# Redesigning an antibody against a bacterial plasmid stabilization protein

The surface this antibody covered was mostly helical, with glutamates scattered among hydrophobic side chains and a little strand and loop at one edge. It belonged to a bacterial plasmid stabilization protein, and the binder was an Fv, the paired heavy-chain and light-chain variable domains.

Target sequence: MPQIELHPEAAIEVEETVSWYEEKVKGLGLEFLNEFENVLQKITHSPNFWLKYKFGTYRFFLHRFPYAVIYRKGKKKVQVIAVMHLHRKPFYWKRR

Starting design: VH: EVQLQQSGPELVKPGASVKMSCKASGYPFEYFATHWVKQKPGQGLEWIGYIMLIFSIIKYNEKFKGKATLTSDKSSSTAYMELSSLTSEDSAVYYCARLAYTSYWGQGTLVTVSA VL: DIVMTQSPATLSVTPGDRVSLSCRASQSVGNNFHWYRQKSHESPRLLIKYASQLHSGIPSRFSGSGSGSDFTLSINSVEPEDVGVYYCQNYYDGTVTFGSGTKLEIK

Every structure and outcome here was computed, with none measured at the bench. Each mutant was built on the best design so far, called the working design, and compared with it. Numbering runs sequentially along each chain, without a standard antibody scheme.

1. Heavy-chain Y50L replaced a CDR-H2 tyrosine that only grazed the target's Pro8. The way I saw it, the prediction made this a non-event for binding, and the change was not kept. Leucine found no lasting contact, while small gains and losses appeared elsewhere. The tyrosine had probably contributed little.

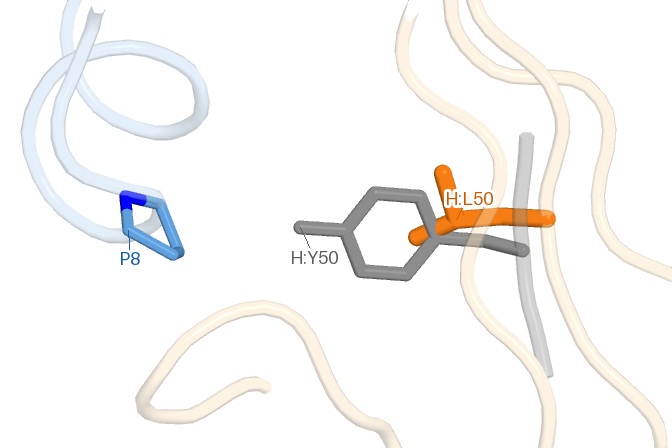
Heavy-chain Y50L near target Pro8, with the old side chain gray, the new one orange and target residues blue, as in every close-up. Dashes in these pictures mark polar contacts in a single prediction; a bond that most other predictions lack is treated as absent in the text.

2. Heavy-chain Y101D changed a CDR-H3 tyrosine that lay against the target's Ser19, Trp20 and Glu23. Compared with the working design, it was predicted to reduce affinity sharply. Aspartate still touched Trp20 but brought its negative charge close to Glu23. Lost packing and repulsion probably both counted against it.

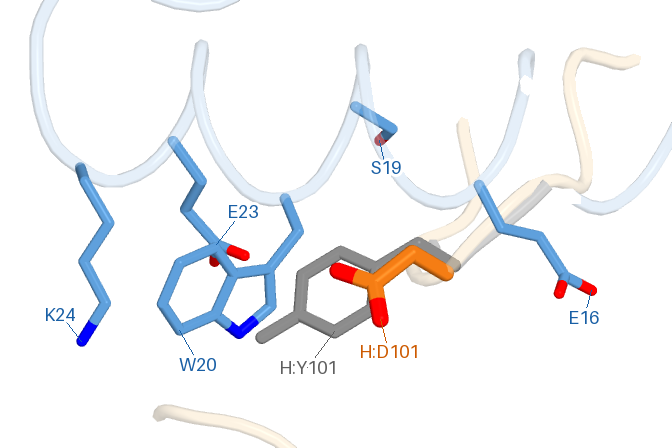
Heavy-chain Y101D with target Glu16, Ser19, Trp20, Glu23 and Lys24.

3. Light-chain G94R replaced a CDR-L3 glycine whose backbone hydrogen-bonded to the target's Glu9. Swapped into the working design, it boosted predicted binding and was carried forward. Both the arginine and heavy-chain Ile57 settled against the target's Pro8, although the Glu9 bond disappeared, as did one from light-chain Asn32 to target Glu16. The arginine made no salt bridge, so better coverage of the proline seemed the likelier benefit.

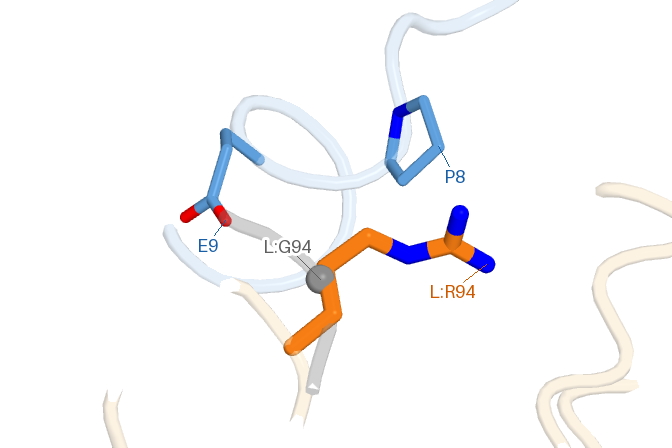
Light-chain G94R with target Pro8 and Glu9.

4. Heavy-chain F32Y added a hydroxyl to a CDR-H1 ring resting on the target's Glu15 and Val18. Given this change, modelled binding dropped steeply. Tyrosine kept those contacts and reached Ser19, but heavy-chain Arg98 lost its hydrogen bond to that serine and heavy-chain Ile57 left Pro8. The hydroxyl may have crowded a snug site, though with new contacts forming elsewhere, the size of the loss was hard to explain.

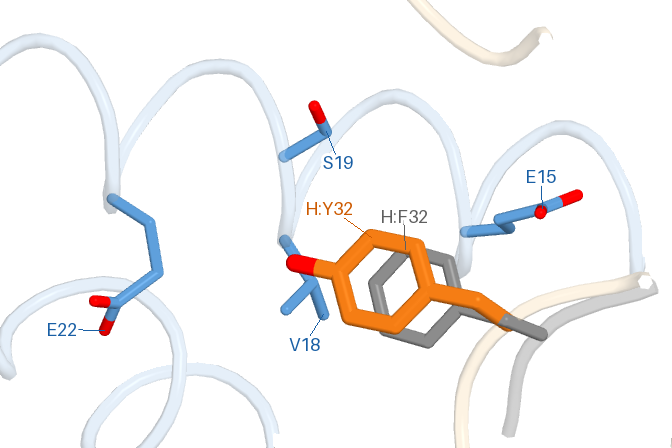
Heavy-chain F32Y with target Glu15, Val18, Ser19 and Glu22.

5. Heavy-chain Y101R put a positive charge in place of the ring lying across the target's Ser19, Trp20 and Glu23. I read the computed result as a loss for binding. Arginine retained those contacts and formed salt bridges with Glu16 and Glu23, but heavy-chain Arg98 and Ala100 lost their hydrogen bonds to Ser19. Matching the charge apparently could not make up for losing the ring and disturbing the loop.

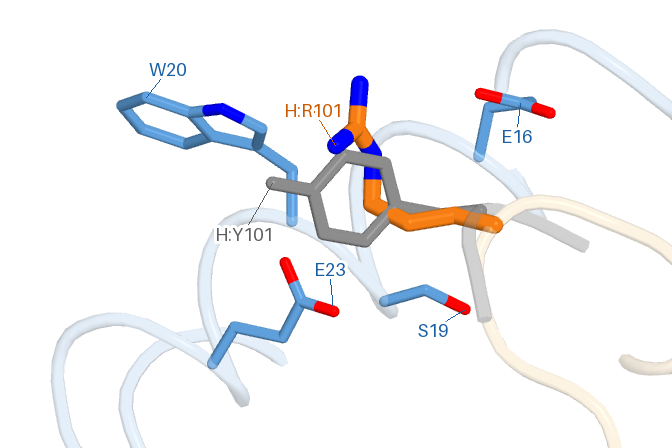
Heavy-chain Y101R with target Glu16, Ser19, Trp20 and Glu23.

6. Heavy-chain Y101L exchanged the same tyrosine, over the target's Ser19, Trp20 and Glu23, for a branched hydrophobic residue. Its predicted affinity fell far below that of the working design. The antibody could not be placed reliably, leaving no contacts to interpret. Hydrophobicity alone did not seem to be enough here.

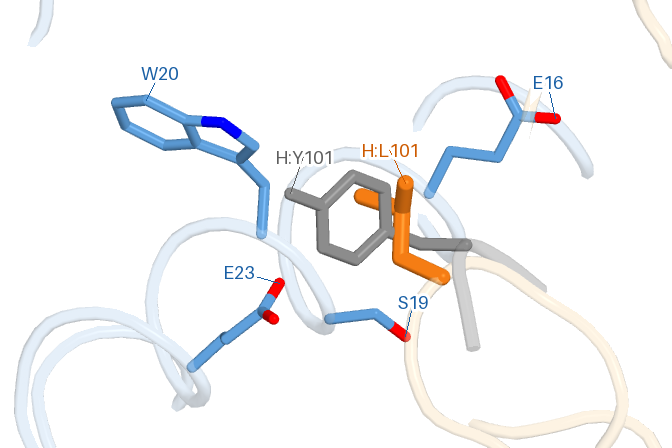
Heavy-chain Y101L with target Glu16, Ser19, Trp20 and Glu23.

7. Heavy-chain P28S replaced a CDR-H1 proline that sat against the target's Leu30 and Leu33. In the working design, this swap badly impaired modelled binding. Serine only brushed Leu30, while heavy-chain Tyr31 lost hold of target Glu37 and heavy-chain Phe32 left Val18. Proline probably both covered the leucines and stiffened the loop that positioned those aromatic residues.

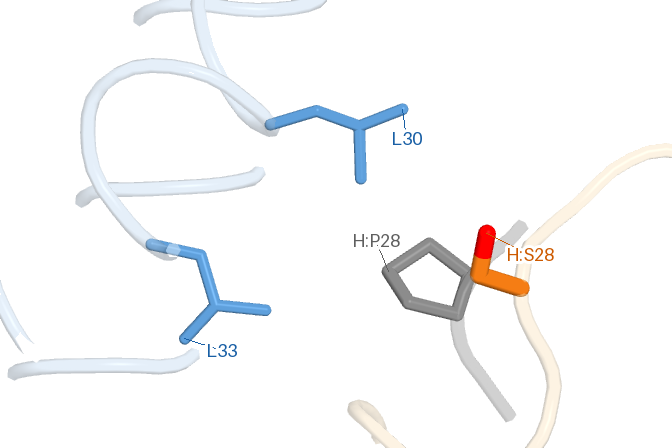
Heavy-chain P28S with target Leu30 and Leu33.

8. Heavy-chain Y31L changed a CDR-H1 tyrosine that leaned on the target's Leu33 and Glu37 and hydrogen-bonded to the latter. Predicted binding plunged. No trustworthy arrangement of the complex emerged, so I could only infer that the ring, the hydroxyl or both had mattered.

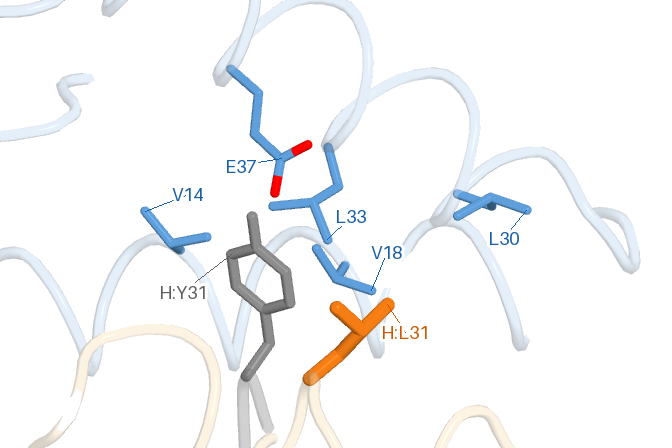
Heavy-chain Y31L with target Val14, Val18, Leu30, Leu33 and Glu37.

9. Heavy-chain Y101T offered a small, hydroxyl-bearing side chain where tyrosine spanned the target's Ser19, Trp20 and Glu23. By my reading of the prediction, this was a heavy loss for binding, and the placement was again uncertain. Taken with aspartate, arginine and leucine, it suggested that the site needed reach and a broad, flat face.

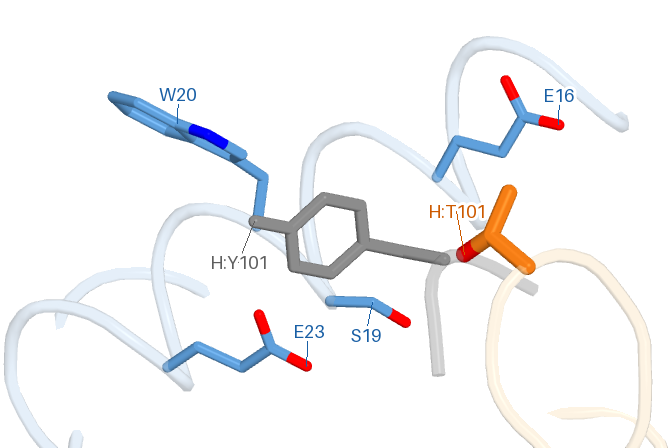
Heavy-chain Y101T with target Glu16, Ser19, Trp20 and Glu23.

10. Light-chain Y50F removed the CDR-L2 hydroxyl that hydrogen-bonded to the target's Glu16. Relative to the working design, it was expected to lower affinity. Phenylalanine made no persistent contact, suggesting that the ring had served mainly to deliver a donor to the carboxylate.

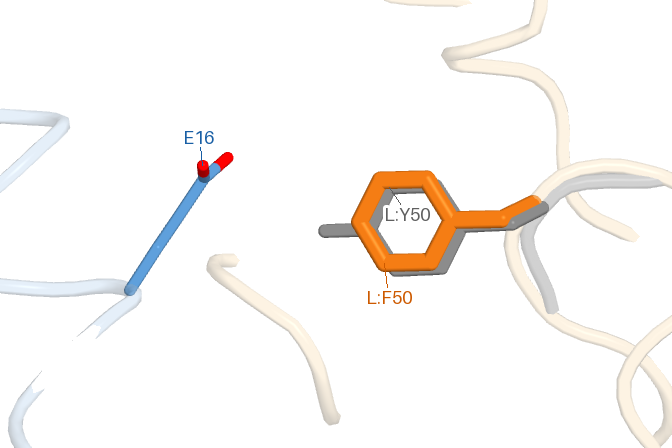
Light-chain Y50F with target Glu16.

11. Heavy-chain Y31F trimmed the hydroxyl from the tyrosine that touched the target's Leu33 and hydrogen-bonded to Glu37. Introduced into the working design, it weakened predicted binding. The ring still lay against both residues, pointing to the missing hydrogen bond as the cost. Leucine had fared much worse, so the ring itself probably mattered too.

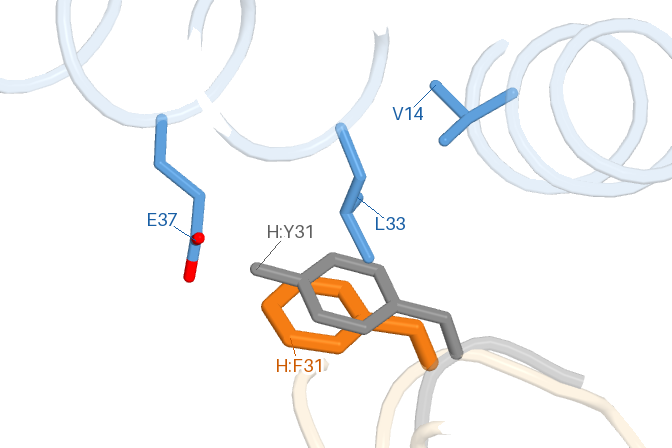
Heavy-chain Y31F with target Val14, Leu33 and Glu37.

12. Light-chain Y91F altered a CDR-L3 tyrosine resting against the target's Ile12. With this change, computed binding declined. Phenylalanine lost steady contact, and light-chain Arg94 picked up Ile12 and a salt bridge to target Glu9, while light-chain Asp93 drew unfavorably near that glutamate. The hydroxyl may have helped position the loop, though it had shown no hydrogen bond to the target.

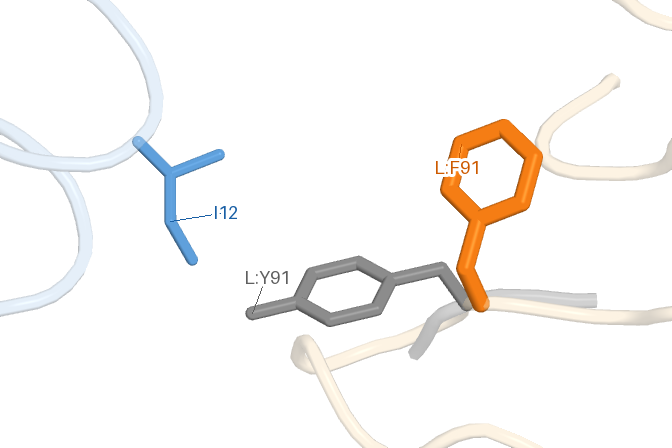
Light-chain Y91F with target Ile12.

13. Light-chain N32R replaced a CDR-L1 asparagine that by now scarcely reached the target's Glu16. I took the prediction as a gain for binding, and the mutant became the working design. Arginine formed salt bridges with Glu9 and Glu16 and lay along Ile12. Its charged tip and long stem seemed well matched to this patch, outweighing heavy-chain Ala100's lost contacts with Glu16 and Ser19.

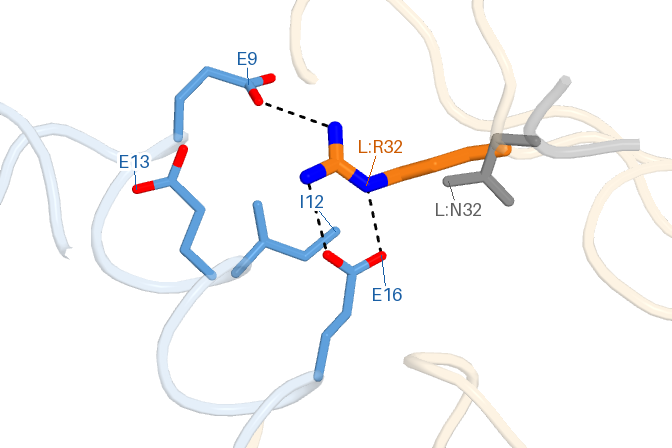
Light-chain N32R with target Glu9, Ile12, Glu13 and Glu16.

14. Heavy-chain I54R changed a CDR-H2 isoleucine that had no consistent contact with the target. Compared with the working design, it was predicted to enhance affinity, and it was kept. Arginine formed a salt bridge with target Glu37. Next door, heavy-chain Phe55 gained contact with the target's Ile4, Phe36 and Leu40, while heavy-chain Met52 left Ala11 and Glu15. Both the charge pairing and the better-seated phenylalanine may have helped.

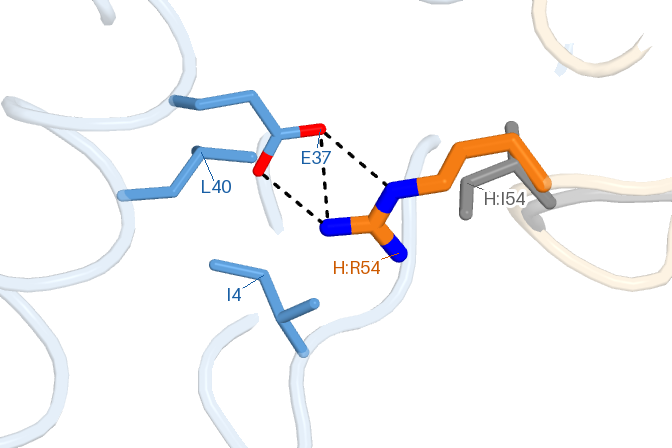
Heavy-chain I54R with target Ile4, Glu37 and Leu40.

15. Heavy-chain Y31F was tried on the updated background, where the tyrosine still touched the target's Leu33 and hydrogen-bonded to Glu37. This time the swap did not appreciably alter predicted binding, and the tyrosine stayed. Phenylalanine again kept the packing without the bond. With heavy-chain Arg54 now also engaging Glu37, the hydroxyl had plausibly become dispensable.

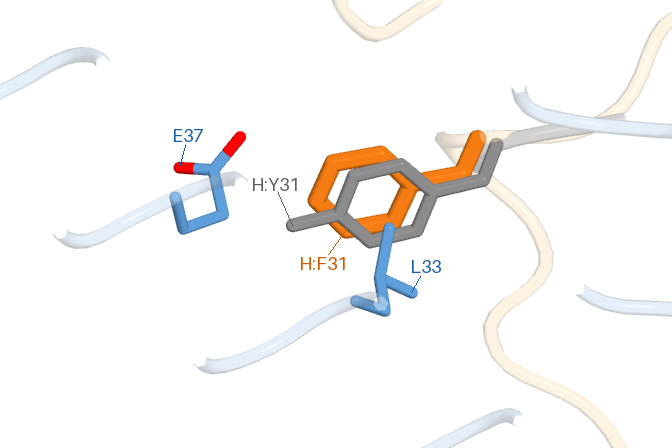
Heavy-chain Y31F with target Leu33 and Glu37.

The best design overall was mutant 14, carrying light-chain G94R and N32R and heavy-chain I54R. Its interface was modelled with confidence, and it was predicted to bind far better than the starting design.

Final design: VH: EVQLQQSGPELVKPGASVKMSCKASGYPFEYFATHWVKQKPGQGLEWIGYIMLRFSIIKYNEKFKGKATLTSDKSSSTAYMELSSLTSEDSAVYYCARLAYTSYWGQGTLVTVSA VL: DIVMTQSPATLSVTPGDRVSLSCRASQSVGNRFHWYRQKSHESPRLLIKYASQLHSGIPSRFSGSGSGSDFTLSINSVEPEDVGVYYCQNYYDRTVTFGSGTKLEIK

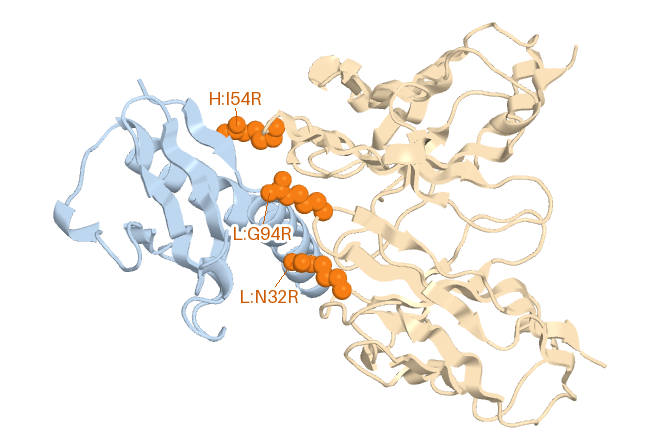
The final complex, with the target pale blue, the binder pale orange and side chains that differ from the start as orange spheres.

For this target, the predictions favored a core of rings. Heavy-chain Tyr101 lay over the target's Ser19, Trp20 and Glu23, and heavy-chain Phe32 over Glu15 and Val18. An aromatic residue at heavy-chain 31 and proline at 28 covered the area around target Leu33, while heavy-chain Phe55 met the hydrophobic patch of Ile4, Leu6, Phe36 and Leu40. On the light chain, tyrosine was preferred at position 50, facing target Glu16, and at 91, facing Ile12.

Around that core, the predictions favored arginine where the old side chain had offered little: light-chain 32 for the target's Glu9 and Glu16, heavy-chain 54 for Glu37, and light-chain 94 for packing against Pro8. They argued against giving up the ring at heavy-chain 31 or 101, even for salt bridges at 101, and against placing an acid beside target Glu23, adding a hydroxyl to heavy-chain Phe32, or leaving target Glu37 without a polar partner.